Mutating a minibinder against phosphinothricin acetyltransferase

The target is bacterial phosphinothricin acetyltransferase.

Target sequence: MFTRLARREDAGHIACIYNQVIEERSATFETEHRSLESILDWMEKAMPVVVVEADQAIAGFSACFPYRPRPCYQGVAEFCIYVQKEWRRQGAGTLALERLLTEAEQAGMWKMVARVFPENIAGLRLLERLGFRVVGTYQRHARLDDEWRDVHILEYLLSNARNGLTRPE

Starting binder sequence: NRKADMELALRDIQYILDQLEKGRMSKKEMKDAKKYLKRKAKEFGLEGLLSGGSSSSSSEVSAELAENFAKLMNKLKENLEKAAQ

Backbone model:
Amino acid sequence: MFTRLARREDAGHIACIYNQVIEERSATFETEHRSLESILDWMEKAMPVVVVEADQAIAGFSACFPYRPRPCYQGVAEFCIYVQKEWRRQGAGTLALERLLTEAEQAGMWKMVARVFPENIAGLRLLERLGFRVVGTYQRHARLDDEWRDVHILEYLLSNARNGLTRPE
Amino acid sequence: NRKADMELALRDIQYILDQLEKGRMSKKEMKDAKKYLKRKAKEFGLEGLLSGGSSSSSSEVSAELAENFAKLMNKLKENLEKAAQ
């Protein structure tokens, strides 16, 4: 397995993985499948998009999103890491996150923020192993299929924040 | 388009070369990187740049792989510079 930047030709595989995660109710409040067209549009607007390739198949992907629209937050990114079911627990998530952190830093981001369901033990372990800090938990943050869900908030400071903060103007 | 494909490949090649030079790649990851290198060299018609020597140790394999990535990186940079003129 190795990481590379996503290409438009990856959209079908990315959609398949994204929709698998939506069906599992495991990592997102989204409940409806995304079309191929929706994924293509999303990929055009996403900052770094990284895929994990295994034997010329796509084992997983990671992507950054803007945290909030105000200019003072433009160096803060949210992100997702989604691994295809049959490739899980084989290191694809680690590769995807490590590459995404590098790409986010090169893009000028200074902080990564994660929202994680407490039930996603594998996701939490991955983030903590790679140096994310648990900030806290929002209780009953939103509903998924009419059930309240708690959300853990995690953060990671990139080198731009650690070595000398450049404030956006 | 072909310019955009070269730019994406160049970013991936730079990342892989950095990981190789920092000693952050396992033997399995190096095998996958070698397959990627051959595929990208073929995609851009640059197979002739790659050295195919026999190696007797993992340090020789890693160094040969890094040299081939550096050759491809430099040639892609050169081609992108020509395309910008």

All structures and mutation effects here come from computation, and none has been measured in the lab.

Q: In the binder's second helix, Lys28 has no steady partner, while Glu29 grazes the target's Met1 and Leu95. What do p.Lys28Arg and p.Glu29Ser do?

A: The pair is predicted to be beneficial and enters the baseline, the best design so far. Ser29 hydrogen-bonds to the target's Met1 backbone, while Arg28 only brushes the surface. Binder residues Ile16 and Asp32 also settle against the target's Phe2. The short serine may allow a closer fit, though the two mutations' effects cannot be separated.

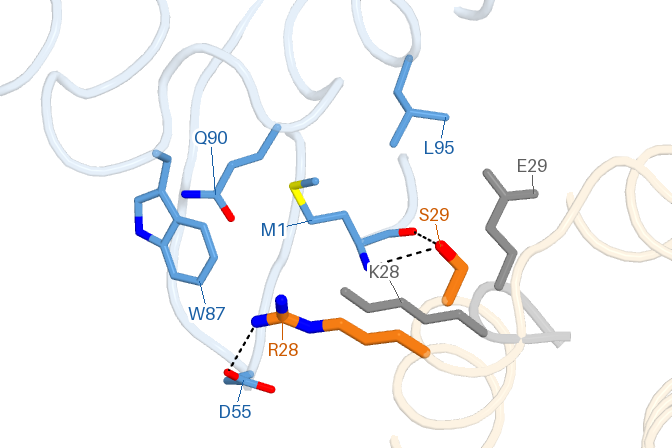
The binder's p.Lys28Arg and p.Glu29Ser are shown with old side chains in gray, new ones in orange, and target residues Met1, Asp55, Trp87, Gln90 and Leu95 in blue. These views use one predicted model apiece and draw its polar contacts as dashes; the description keeps to bonds found in a majority of the models.

Q: Asp12, in the binder's first helix, lies against the target's Arg4 and Leu5, hydrogen-bonds to the Leu5 backbone and forms a salt bridge with Arg99. What if p.Asp12Met is combined with p.Ile16Ala, beside the target's Phe2?

A: This design is expected to be a far weaker binder, and it cannot be placed reliably on the target. Plausibly, methionine cannot replace aspartate's polar bonds, and alanine offers the ring too little surface.

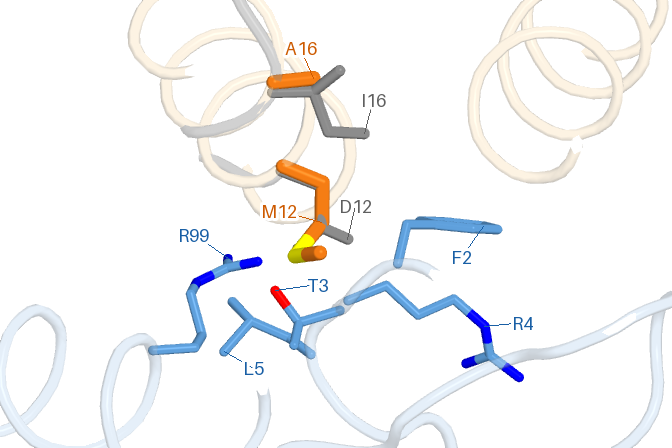
Overlaid on the baseline pose, p.Asp12Met and p.Ile16Ala appear with target residues Phe2, Arg4, Leu5 and Arg99.

Q: On the binder's second helix, Tyr36 rests on the target's Phe2 and Arg4, and Glu43 pairs with the target's Arg7. How do p.Tyr36Glu and p.Glu43Ala fare?

A: They underperform badly in silico, leaving the binding geometry uncertain. Losing an aromatic surface and a salt bridge together is a likely cause.

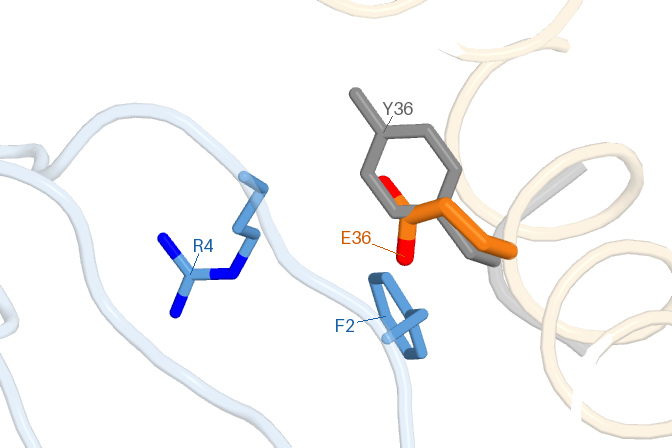
The mutation p.Tyr36Glu is drawn with target residues Phe2 and Arg4.

Q: Arg11, in the binder's first helix, leans on the target's Leu5 and forms a salt bridge with its Glu103. What follows from p.Arg11Lys, plus p.Arg28Gly at the fringe of the interface?

A: The mutations are predicted to destabilize the complex severely, and no dependable arrangement emerges. Lysine keeps the charge but has less reach and fewer hydrogen-bond donors, while glycine can loosen a helix. Either could be responsible.

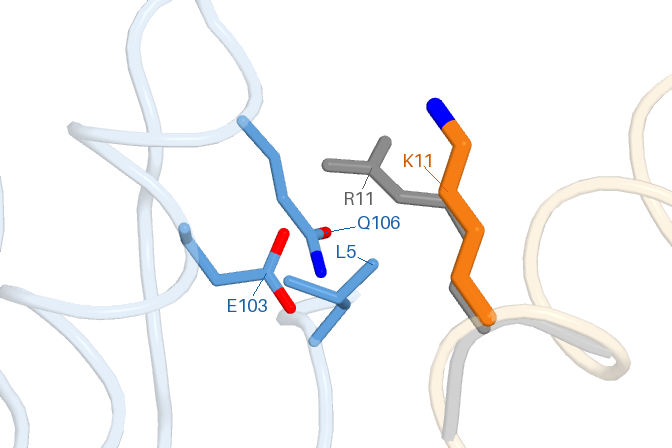
Laid onto the baseline pose, p.Arg11Lys appears with target residues Leu5, Glu103 and Gln106.

Q: The binder's Tyr15, in the first helix, sits against the target's Arg99 and Thr102, and its Ser29 bonds to the target's Met1. What about p.Tyr15Phe with p.Ser29Leu?

A: The combination is predicted to be strongly deleterious, with no trustworthy model of the complex. Both mutations remove a hydroxyl, and leucine may also crowd the start of the target chain.

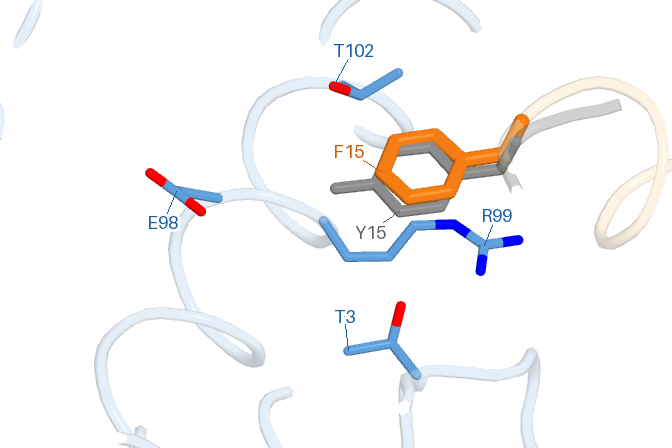
Target residues Thr3, Glu98, Arg99 and Thr102 accompany p.Tyr15Phe.

Q: Asp32, in the binder's second helix, bonds to the target's Met1 backbone and touches Phe2, close to the like-charged Asp55. What happens when p.Asp32Ser accompanies p.Arg11Gly, opposite the target's Leu5 and Glu103?

A: A much weaker binder is expected, and its position is unresolved. Glycine removes the side chain that makes the salt bridge, and serine may be too short to keep aspartate's contacts.

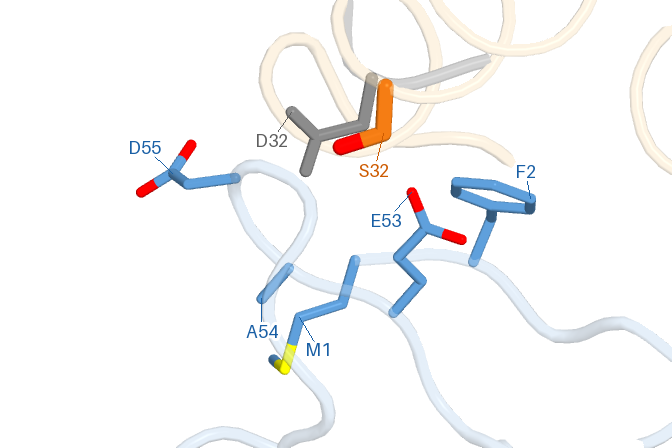
On the baseline pose, p.Asp32Ser is shown with target residues Met1, Phe2 and Asp55.

Q: Arg39, in the binder's second helix, pairs with the target's Glu53 but lies near its positive Arg4. What if p.Arg39Gln joins p.Arg11Lys, p.Asp12Glu and p.Asp32Ser, which alter the partners of the target's Glu103, Arg99 and Met1?

A: The design falls far below the baseline in silico and has no convincing docked structure. All the replacements are polar, and two keep their charge, which suggests that exact length and shape matter somewhere in this set.

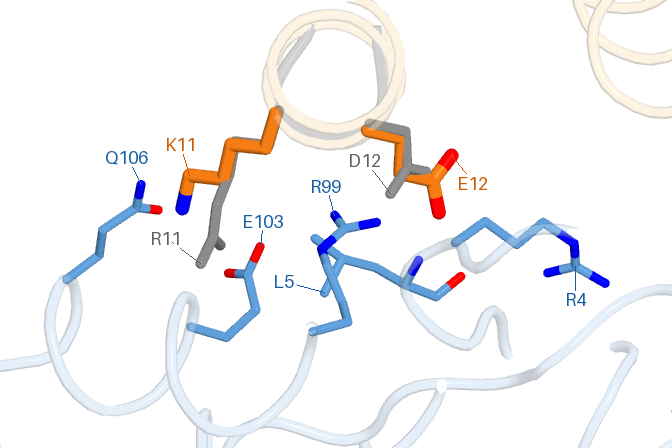
Superimposed on the baseline pose, p.Asp12Glu and p.Arg11Lys appear with target residues Arg4, Leu5, Arg99 and Glu103.

Q: The binder's Asp12 bonds to the target's Leu5 and Arg99, and its Asp32 to the target's Met1. How do p.Asp12Asn and p.Asp32Glu compare with the baseline?

A: They are predicted to be deleterious. Asn12 keeps the packing and backbone bond, but its link to the target's Arg99 becomes an ordinary hydrogen bond. Glu32 additionally reaches the target's Ala54 and Asp55 backbone, still close to that residue's negative charge. The lost salt bridge may outweigh these gains.

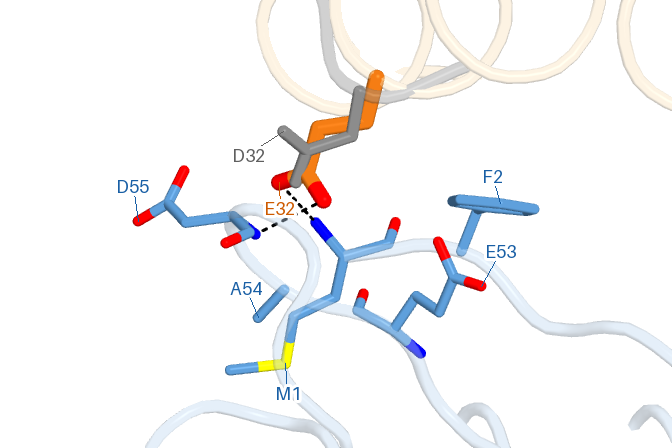
The mutation p.Asp32Glu is drawn with target residues Met1, Phe2, Ala54 and Asp55.

Q: Leu8, in the binder's first helix, touches the target's Leu5, while Lys40, in its second, sits near the target's Arg7. What comes of p.Leu8Ser and p.Lys40Val?

A: They are predicted to stabilize the complex, and both are carried forward. Ser8 still meets the target's Leu5, and Val40 has no lasting contact. The binder's Asp5 trades its salt bridge with the target's Arg7 for packing and comes near the target's Glu9, while the binder's Ile16 loses its contact. Relief of repulsion between lysine and arginine may more than cover these costs.

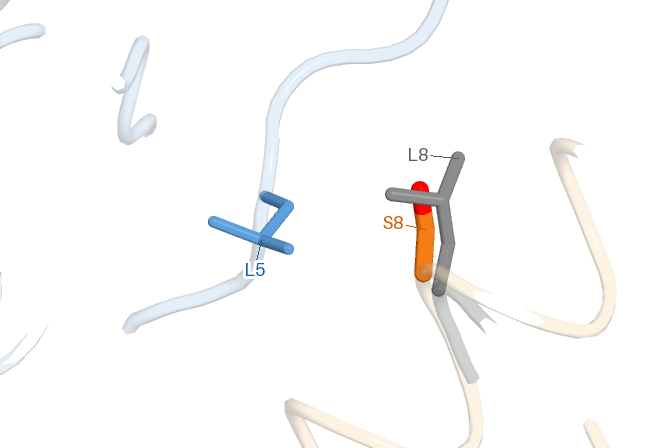
Target residue Leu5 is shown beside p.Leu8Ser.

Q: Neither Ile16 nor the fourth helix's Leu65 now holds steadily to the target. What is the effect of p.Ile16Leu and p.Leu65Tyr on the binder?

A: This design outperforms the baseline in silico and replaces it. Binder residues Leu16 and Ala33 meet the target's Phe2, while Tyr65 stays out of the interface. The binder's Asp5 regains its salt bridge, and its Asp32 bonds to the target's Asp55 backbone. Leucine suits helices and may fit the ring better, although an indirect effect of the tyrosine is possible.

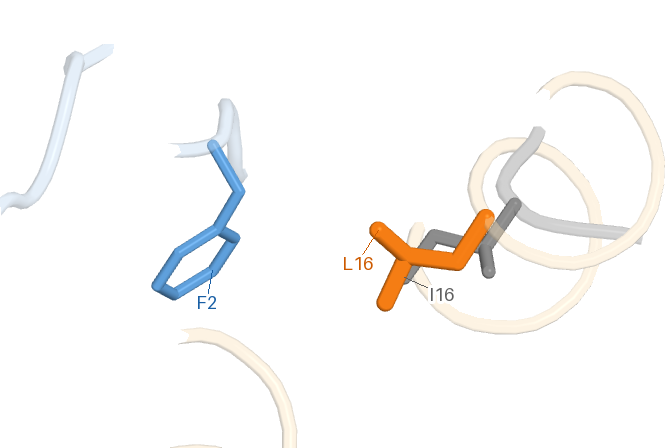
The mutation p.Ile16Leu appears with target residue Phe2.

Q: The binder's Arg39 and Glu43 form salt bridges with the target's Glu53 and Arg7, respectively. What do p.Arg39His and p.Glu43Lys bring?

A: The expected result is a far weaker binder with no well-defined placement. Histidine is shorter and mostly neutral, and lysine would face a positive charge, so both bridges probably disappear.

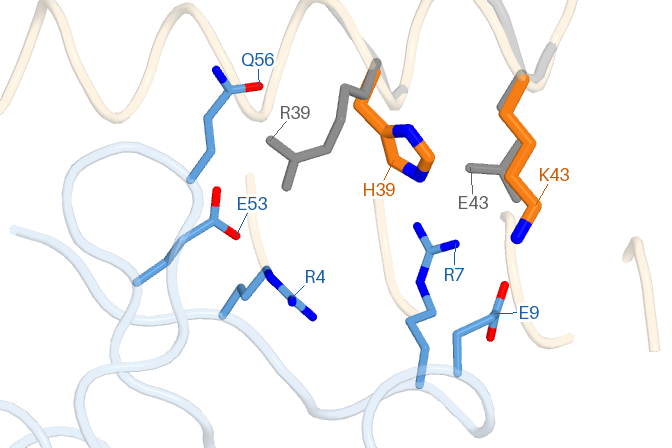
Overlaid on the baseline pose, p.Arg39His and p.Glu43Lys appear with target residues Arg4, Arg7 and Glu53.

Q: The binder's Asp18 (first helix), Ser51 (third), and Met73 and Ala84 (fourth) have no consistent target contacts. How do p.Asp18Ser, p.Ser51Lys, p.Met73Ala and p.Ala84Leu fare?

A: The set is predicted to be beneficial, and all four join the baseline. None of the new residues steadily engages the target, so contacts do not explain the gain.

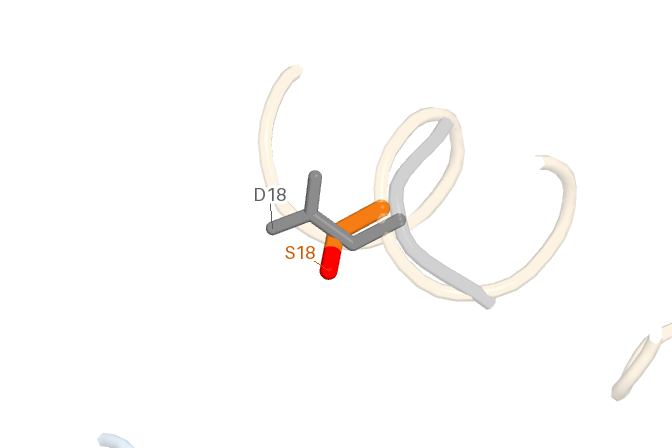
The mutation p.Asp18Ser is shown with no target residue near enough to draw.

Q: The binder's Arg11 now bonds to the target's Gln106 as well as contacting Leu5 and Glu103. In its second helix, Lys35 rests on the target's Gln56. What about p.Arg11Ser with p.Lys35Ile?

A: The pair is predicted to destabilize the complex greatly. Ile35 keeps lysine's contact, but Ser11 manages only a hydrogen bond to the target's Glu103. That makes the loss of arginine's reach and charge the likelier cause.

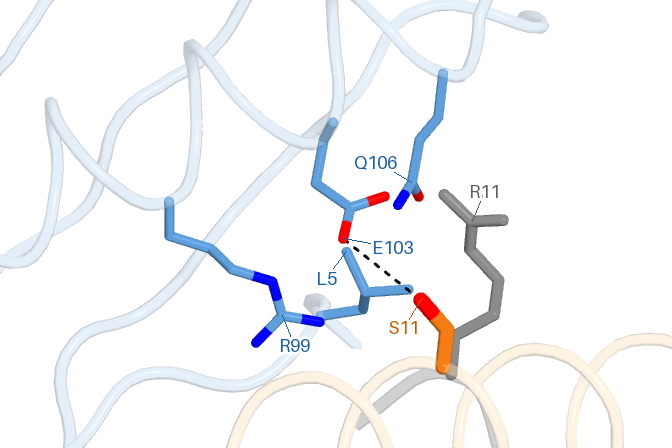
Target residues Leu5, Arg99, Glu103 and Gln106 are drawn around p.Arg11Ser.

Q: The binder's Ser29 bonds to the target's Met1, and its Tyr36 covers the target's Phe2 and Arg4. What happens with p.Ser29Ala and p.Tyr36Asn?

A: The design underperforms in silico. Lacking a hydroxyl, Ala29 only skims the target's Met1, while Asn36 keeps the target's Phe2 but loses Arg4. Both smaller side chains probably give up useful contact.

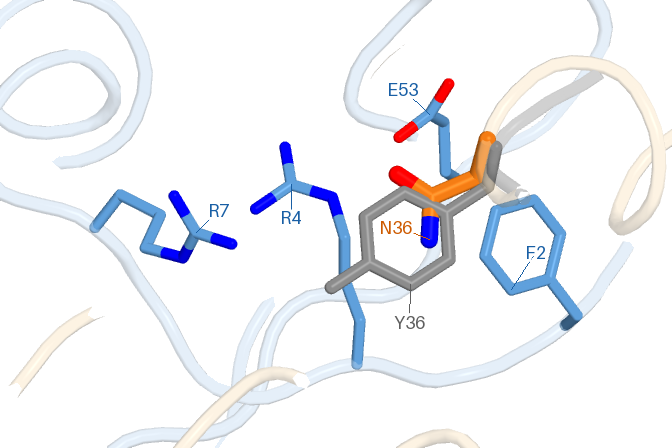
The mutation p.Tyr36Asn appears with target residues Phe2, Arg4, Arg7 and Glu53.

Q: The binder's Asp12 and Glu43 pair with the target's Arg99 and Arg7. What follows from p.Asp12Glu and p.Glu43Gln?

A: A strongly deleterious effect is predicted. Glu12 keeps the salt bridge and backbone bond but no longer nestles against the target's Leu5, and Gln43 has no steady partner. Binder residues Asp5, Ser8 and Tyr36 also lose packing, although Arg39 gains a bond to the target's Gln56. The longer acid may shift the fit just as a charge anchor is removed.

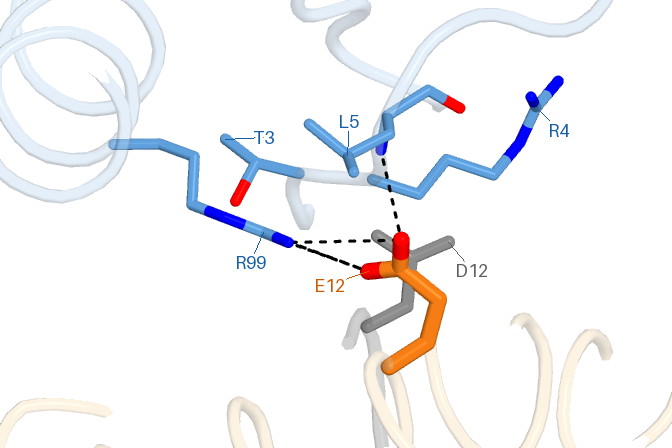
Target residues Thr3, Arg4, Leu5 and Arg99 accompany p.Asp12Glu.

Q: Ala9, in the binder's first helix, just reaches the target's Arg7. What if p.Ala9Glu comes with p.Leu16Ile and p.Tyr36Ile, both against the target's Phe2, and p.Glu43Gln, at the salt bridge to that same Arg7?

A: This is expected to be a much weaker binder. The binder's Glu9 takes over the bridge that Gln43 drops, and both isoleucines touch the target's Phe2, but Ile36 misses the target's Arg4. Elsewhere in the binder, Arg11, Tyr15 and Met25 gain packing while Asp12, Asp32 and Lys35 lose some. The relocated bridge apparently cannot make up for the losses.

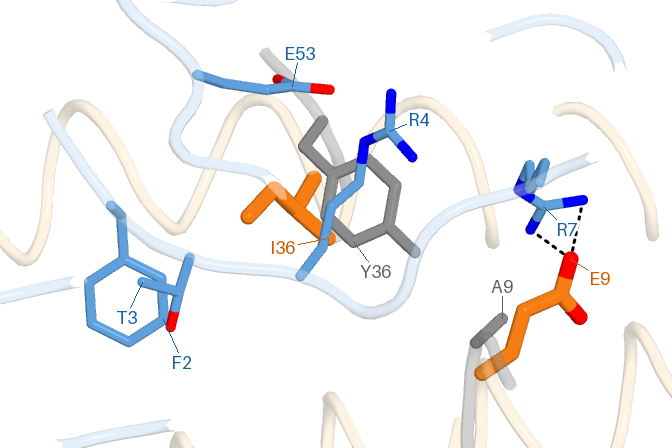
The mutations p.Tyr36Ile and p.Ala9Glu are drawn with target residues Phe2, Arg4 and Arg7.

Q: The binder's Arg11 bonds to the target's Glu103 and Gln106, and its Ser29 to the target's Met1. How do p.Arg11Leu and p.Ser29Met perform?

A: They underperform by a wide margin in silico, and no reliable binding mode appears. Neither hydrophobic side chain can reproduce those polar bonds, which probably accounts for the drop.

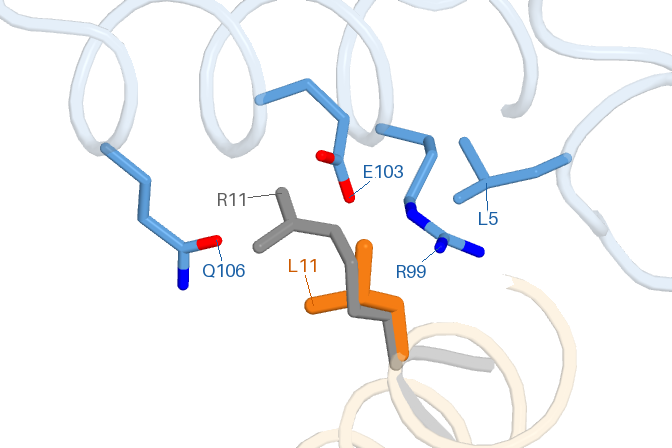
Laid onto the baseline pose, p.Arg11Leu appears with target residues Leu5, Arg99, Glu103 and Gln106.

The best design overall carries p.Leu8Ser, p.Ile16Leu, p.Asp18Ser, p.Lys28Arg, p.Glu29Ser, p.Lys40Val, p.Ser51Lys, p.Leu65Tyr, p.Met73Ala and p.Ala84Leu. It is expected to be a far stronger binder than the starting design, and its interface is modelled with confidence.

Final binder sequence: NRKADMESALRDIQYLLSQLEKGRMSKRSMKDAKKYLKRVAKEFGLEGLLKGGSSSSSSEVSAEYAENFAKLANKLKENLEKALQ

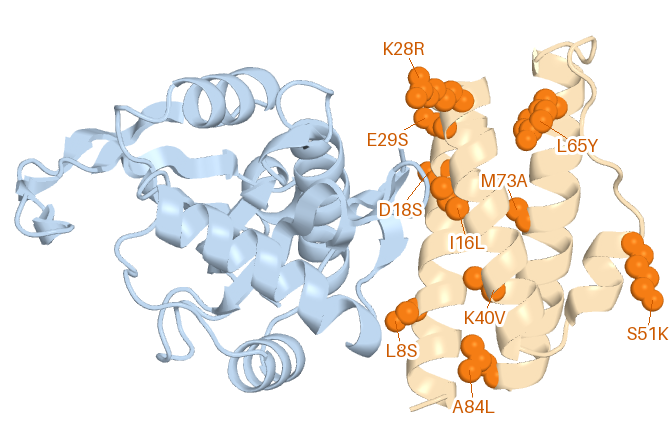
The whole final complex shows the target in pale blue, the binder in pale orange, and side chains that differ from the start as orange spheres.

Because the mutations come in groups, the preferences at single positions are inferences. On the binder's first helix, the predictions favor a long, positive Arg11 to span the target's Leu5, Glu103 and Gln106, and a short, negative Asp12 to link the target's Leu5 backbone and Arg99. Every design that replaces either does worse, even when the charge is kept. The binder's Tyr15 adds an aromatic surface against the target's Arg99 and Thr102.

Around the target's Phe2, the predictions favor close packing from the binder's Leu16, Ala33 and Tyr36, whose large ring also reaches the target's Arg4. The target's Met1 backbone appears to suit small hydrogen-bonding partners, the binder's Ser29 and Asp32. Further along the binder's second helix, the favored pattern is a positive Arg39 for the target's Glu53, with a neutral residue at 40 and a negative Glu43 for the target's Arg7.

The predictions disfavor designs that remove or reverse these salt-bridging charges, shrink the binder's Tyr36, or put hydrophobic side chains at binder positions 11, 12 or 29. They favor leaving that network intact and varying the residues around it.